Researcher: How does a small helical protein cover a greasy patch while accommodating the charges and exposed backbone around it? That is the problem on the TY-Chap N-terminal domain-containing protein.

The target sequence is: MIRDLDDRSFLIIRDGSSRAFVQFATRDDRVDAECISNANPTLARPADAAGELRLVELGWTPYTPTDPNWATSVALPATLDQTGRIADMCITALHEVYDVASPDALTYKAWQDPEPERASWDDDEPDEFGETPPPPDPGQNPLPLPDLGLAPE

The starting 70-residue minibinder is: SLSNRWMKLYAILMGVFGYFDEEAVERMDLRGASDEDVEDFVAWLRERGRDDLADAVERRWRRYLAAAAQ

Modeller: All structures and outcomes here are computed, and none is confirmed by experiment. The binder's first helix lies against the target helix carrying Leu80, Ala87 and Ile91. Each round edits the template, meaning the best design so far, and is judged against it.

Researcher: What does A24R do to the strength of the complex?

Modeller: It greatly weakens it in the prediction. Ala24, in the binder's second helix, only grazes target Leu80. Arginine packs there and hydrogen-bonds to the backbone, but binder Met14 loses Leu80, suggesting that the long side chain disrupts existing packing.

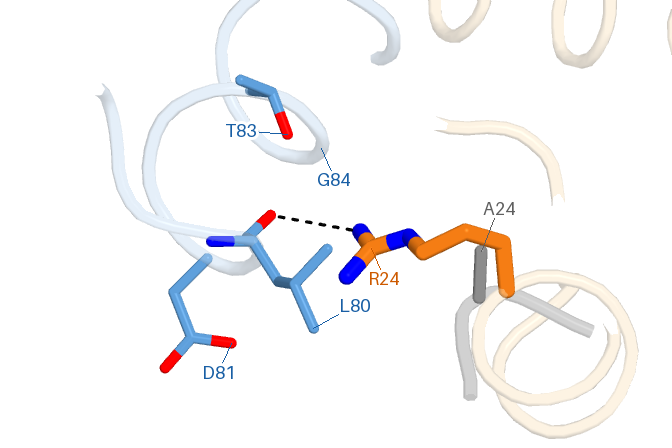
A24R, with the old side chain gray, the new one orange, and target residues including Leu80 and Asp81 blue. In every panel, a dashed line is a polar contact in that particular model; the discussion ignores those that don't recur across predictions.

Researcher: Is R5W a help, a hindrance or neither?

Modeller: A predicted hindrance. This binder loop position rests on target Pro103, and tryptophan adds His95, Ala101 and Ser102. Binder Trp6 loses Ser102, however, so the neighbouring rings may compete.

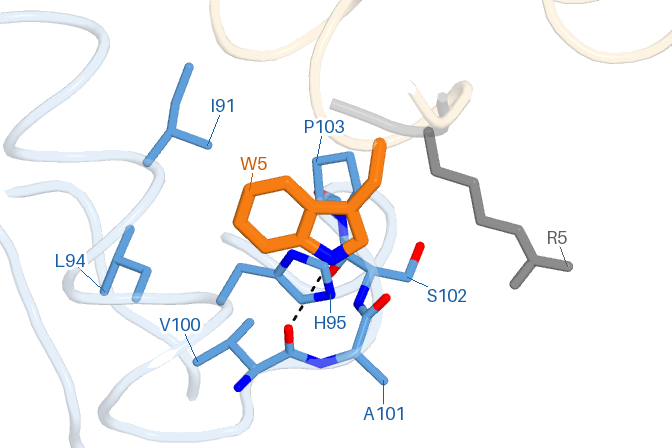
R5W beside target His95, Ala101, Ser102 and Pro103.

Researcher: Does W6H weaken or strengthen the grip?

Modeller: It weakens the modelled grip. Trp6, in the binder's first helix, spans target Ile91, Leu94, His95, Val100, Ser102 and Pro103. Histidine retains only Ile91 and His95, probably because it is too small to fill the space.

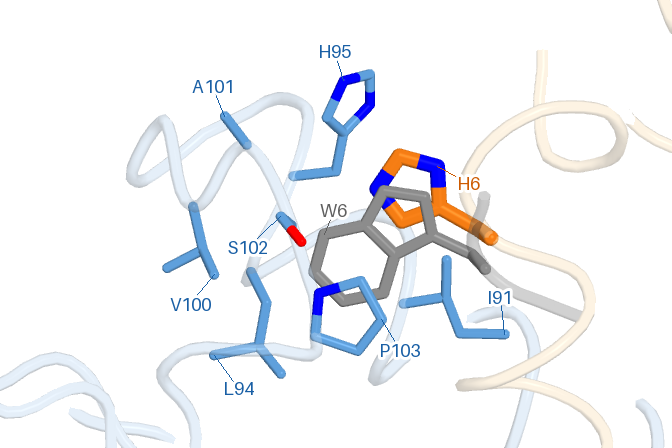
W6H beside target Ile91, Leu94 and His95.

Researcher: What does W6Y do to the complex?

Modeller: It is predicted to weaken it. Of tryptophan's target partners, tyrosine keeps just Ile91. An aromatic ring alone apparently cannot replace the broad indole.

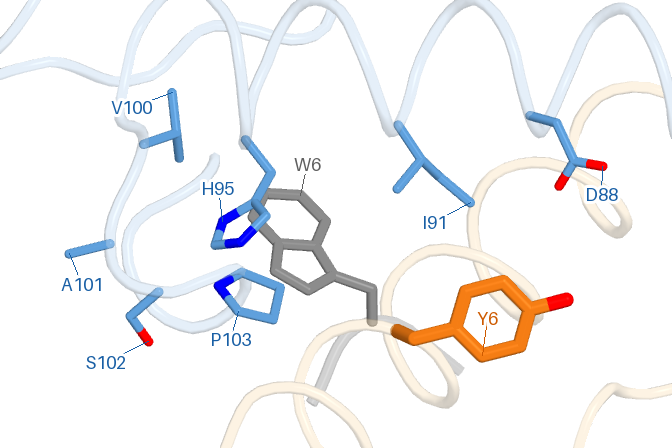
W6Y with target Ile91, His95 and Pro103.

Researcher: What is the verdict on R27D?

Modeller: Neither help nor hindrance, as modelled. Arg27, in the binder's second helix, touches target Leu80 and forms a salt bridge with Asp81. Aspartate gives up both and brings like charges together, so this pairing seems to contribute little.

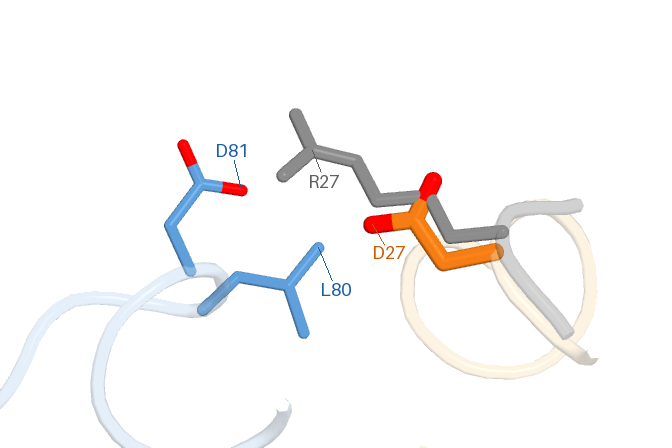
R27D near target Leu80 and Asp81.

Researcher: Does L13E loosen or tighten the grip?

Modeller: It loosens the predicted grip sharply. Leu13, in the binder's first helix, sits against target Phe24, Ala87 and Ile91. Glutamate loses Ile91 and probably pays heavily for shedding water among nonpolar neighbours.

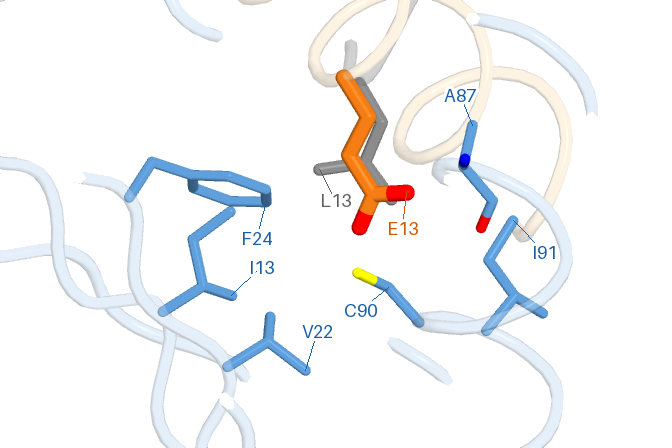
L13E among target Phe24, Ala87 and Ile91.

Researcher: What do M14L and F20L together do to the complex?

Modeller: They weaken it in the model. At binder position 14, leucine keeps target Leu80 and Thr83 but loses Gly84. In the following binder loop, Leu20 lacks phenylalanine's contact with target Met1. Either edit, or both, could be responsible.

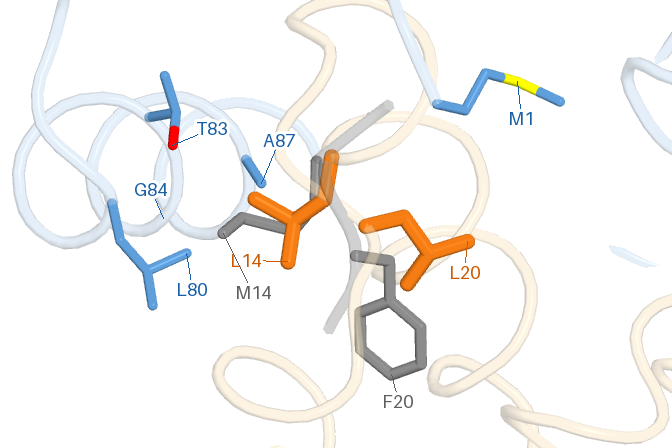
M14L and F20L with target Met1, Leu80, Thr83 and Gly84.

Researcher: Does G15I help or hinder binding?

Modeller: It is a large predicted hindrance. Binder Gly15 brushes target Ile2 and Arg3. Isoleucine meets target Asp4, while binder Leu9, Ile12 and Phe20 lose contacts. A bulky side chain here may push the first helix out of position.

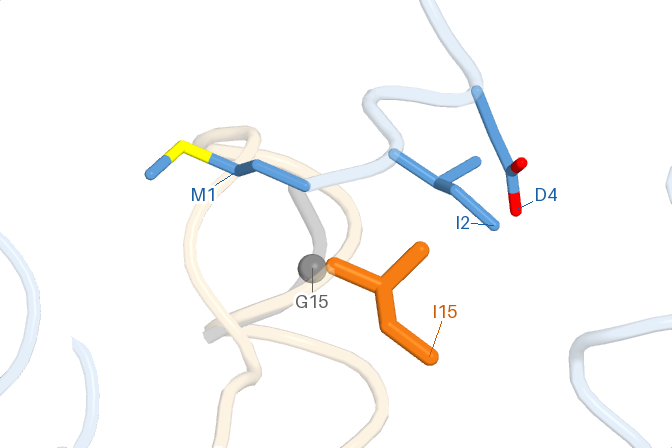
G15I beside target Met1, Ile2 and Asp4.

Researcher: Does A11V weaken or strengthen the hold?

Modeller: It weakens the computed hold. In the binder's first helix, valine turns a glancing touch on target Met1 into packing, and nothing is lost. The contacts do not explain this result.

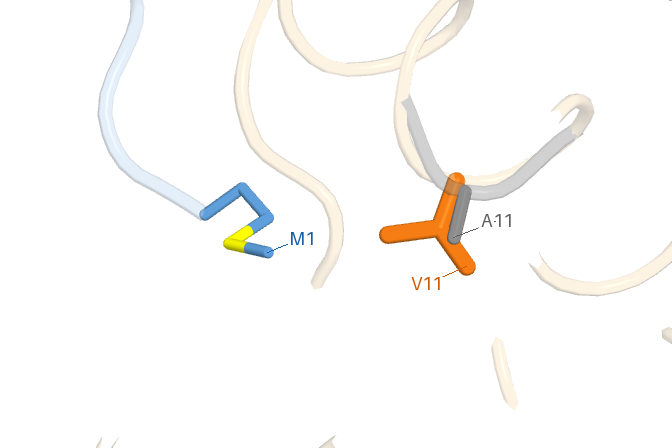
A11V next to target Met1.

Researcher: What does S1P do to binding strength?

Modeller: Nothing notable is predicted. Neither serine nor proline at the binder's tip makes lasting contact with the target.

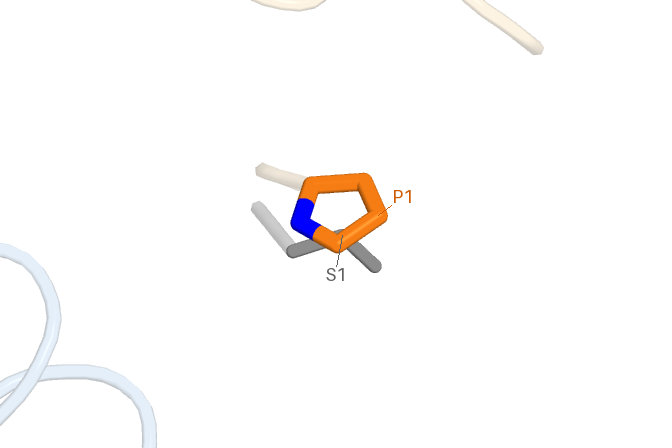
S1P, with no target residue near enough to draw.

Researcher: Is L13I a help or a hindrance?

Modeller: Neither, really, in the prediction. Isoleucine keeps target Phe24 and Ala87 and trades Ile91 for Cys90. Compared with glutamate, this suggests that nonpolar character matters more here than exact shape.

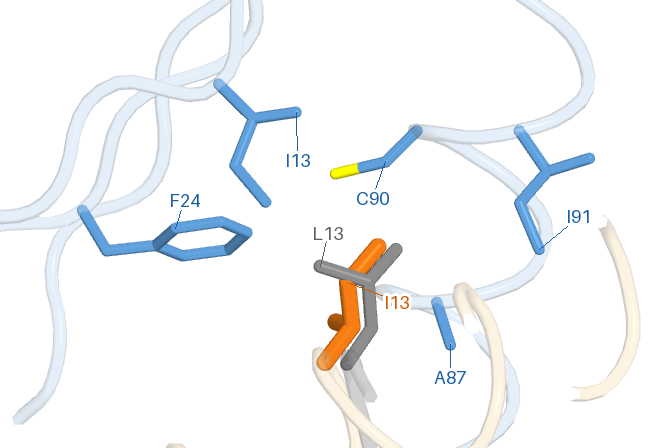
L13I among target Phe24, Ala87, Cys90 and Ile91.

Researcher: Which way does W6E move the grip?

Modeller: Toward weaker predicted binding. Glutamate hydrogen-bonds to target His95 but abandons tryptophan's other partners. As with histidine and tyrosine, lost nonpolar coverage is the likely cost.

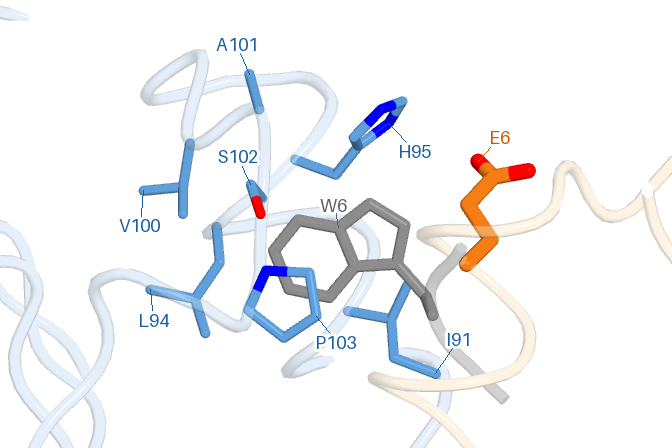
W6E with target Leu94, His95 and Val100.

Researcher: What does L9E do to the complex?

Modeller: It weakens the modelled complex. Leu9, in the binder's first helix, nestles against target Ile91 and Leu106. Glutamate leaves both for Pro103, plausibly because their hydrocarbon surfaces cannot satisfy a charge.

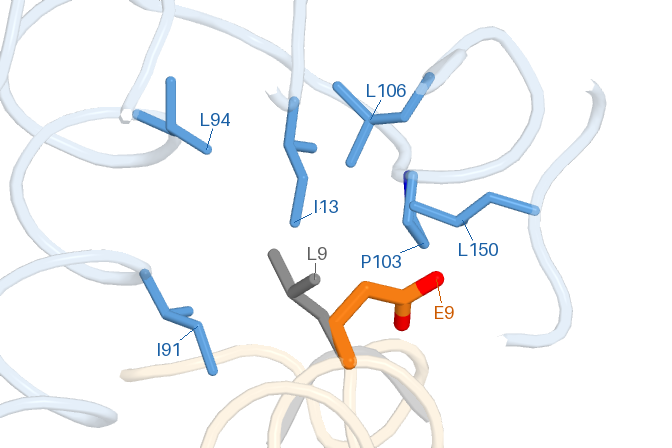
L9E near target Ile91, Pro103 and Leu106.

Researcher: What is the verdict on Y19R?

Modeller: A predicted help, and it replaces the starting design as the template. Tyr19, in a binder loop, scarcely reaches target Arg3. Arginine lies along target Leu80 and Thr83 and hydrogen-bonds to the Ala78 backbone. Its long stem and polar tip seem to suit this edge, although some contacts elsewhere go.

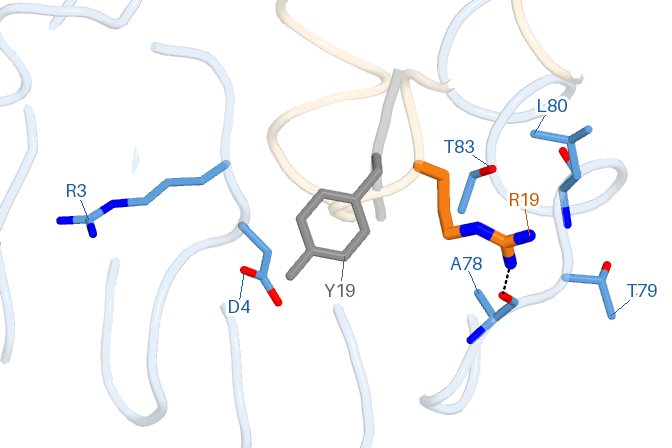
Y19R with target Arg3, Ala78, Leu80 and Thr83.

Researcher: Does A24I weaken or strengthen the grip?

Modeller: The predicted grip is essentially unchanged, so the template stays. Isoleucine meets target Leu80 more fully than alanine does, with gains and losses elsewhere. The position seems to tolerate moderate nonpolar bulk better than arginine's length and charge.

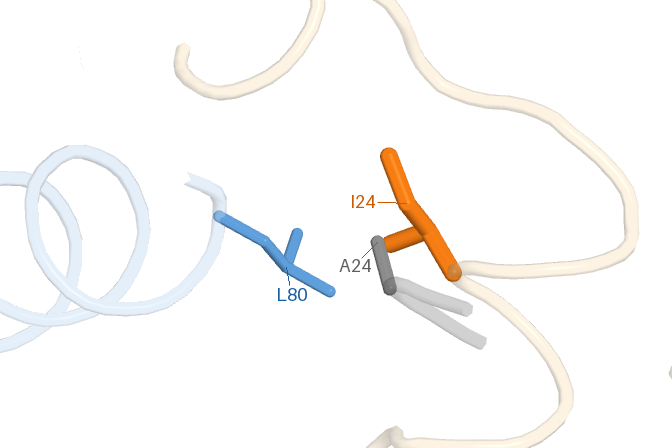
A24I beside target Leu80.

Researcher: What does F17M do to the strength of the complex?

Modeller: It strengthens it in the prediction and joins Y19R in the template. At the end of the binder's first helix, methionine keeps target Val31, Thr83 and Ile86 and exchanges Val74 for Ala87. A flexible chain may fit this hollow better than a rigid ring.

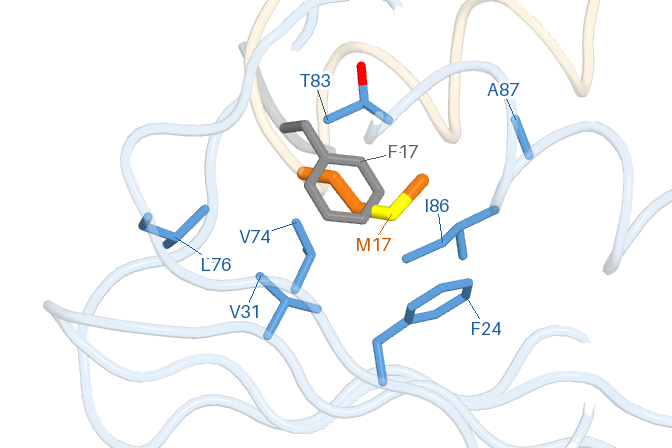
F17M among target Val31, Val74, Thr83, Ile86 and Ala87.

Researcher: Are R5H and K8R together a help, a hindrance or neither?

Modeller: A help, as computed, and both enter the template. Binder Arg5, by now hydrogen-bonded to target Ser102, becomes a histidine resting on Pro103. Binder Lys8 hardly reaches target Asp104, whereas arginine forms a salt bridge with it. That bridge could contribute, but neither edit appears alone, so the credit belongs to the pair.

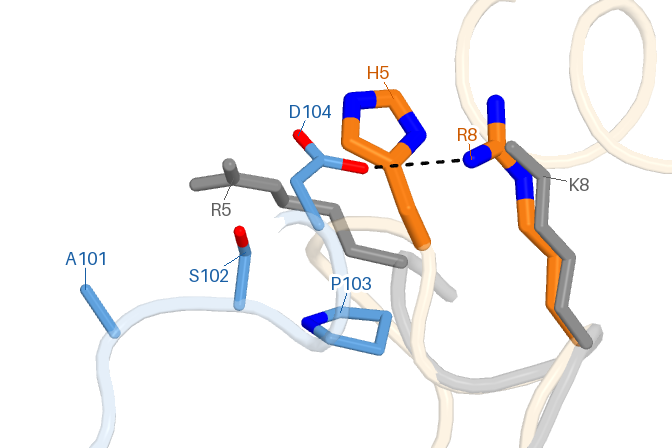
R5H and K8R beside target Ser102, Pro103 and Asp104.

Researcher: Does M17N tighten or loosen the grip?

Modeller: It greatly loosens the modelled grip. Binder Met17 touches target Thr83, Ile86 and Ala87 in this template, and asparagine keeps only Thr83. The short polar amide probably leaves the greasy hollow underfilled.

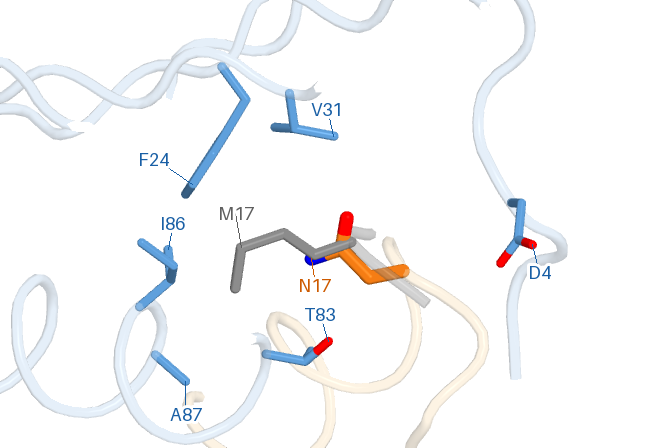
M17N with target Thr83, Ile86 and Ala87.

Researcher: What does L9Q do to the complex?

Modeller: It is expected to weaken it. Glutamine retains target Ile91 and Leu106, so the contacts alone give no clear reason. Taken with glutamate, it suggests that polarity is costly here even without a charge.

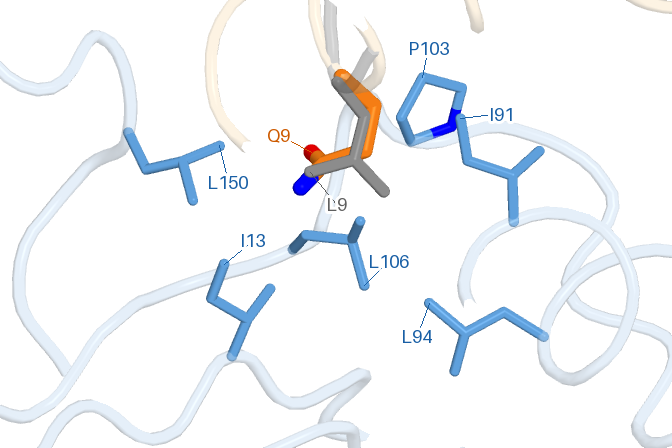
L9Q near target Ile91 and Leu106.

Researcher: Which design comes out best overall?

Modeller: The one carrying R5H, K8R, F17M and Y19R. It is predicted to bind far better than the start, and its interface is modelled with confidence.

Its sequence is: SLSNHWMRLYAILMGVMGRFDEEAVERMDLRGASDEDVEDFVAWLRERGRDDLADAVERRWRRYLAAAAQ

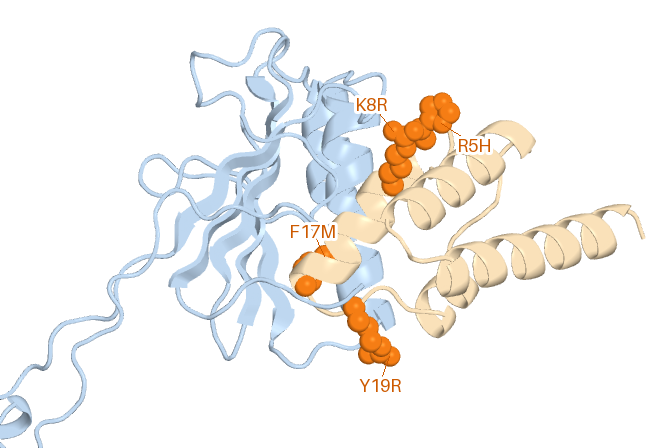
The whole final complex, with the target pale blue, the binder pale orange, and side chains that differ from the start as orange spheres.

Researcher: What does this target want from a binder?

Modeller: The predictions favor a largely nonpolar face on the binder's first helix. That means tryptophan at position 6, spanning target Ile91, His95 and Pro103; leucine at 9, against target Ile91 and Leu106; leucine or isoleucine at 13, against target Phe24 and Ala87; and methionine at 17, against target Thr83 and Ile86. Binder Tyr10, Ile12 and Met14 complete the face, though no round isolates their contributions.

Around that face, they favor keeping binder Ala11 and Gly15 small, close to the target's N-terminus. They also favor binder Arg19 beside target Leu80, and the binder's His5 and Arg8 together beside target Pro103 and Asp104.

They argue against polar or charged side chains at binder positions 9, 13 and 17, smaller replacements at 6, tryptophan at 5 and arginine at 24. An added contact or hydrogen bond is no assurance of better predicted binding, especially when existing nonpolar packing is lost with it.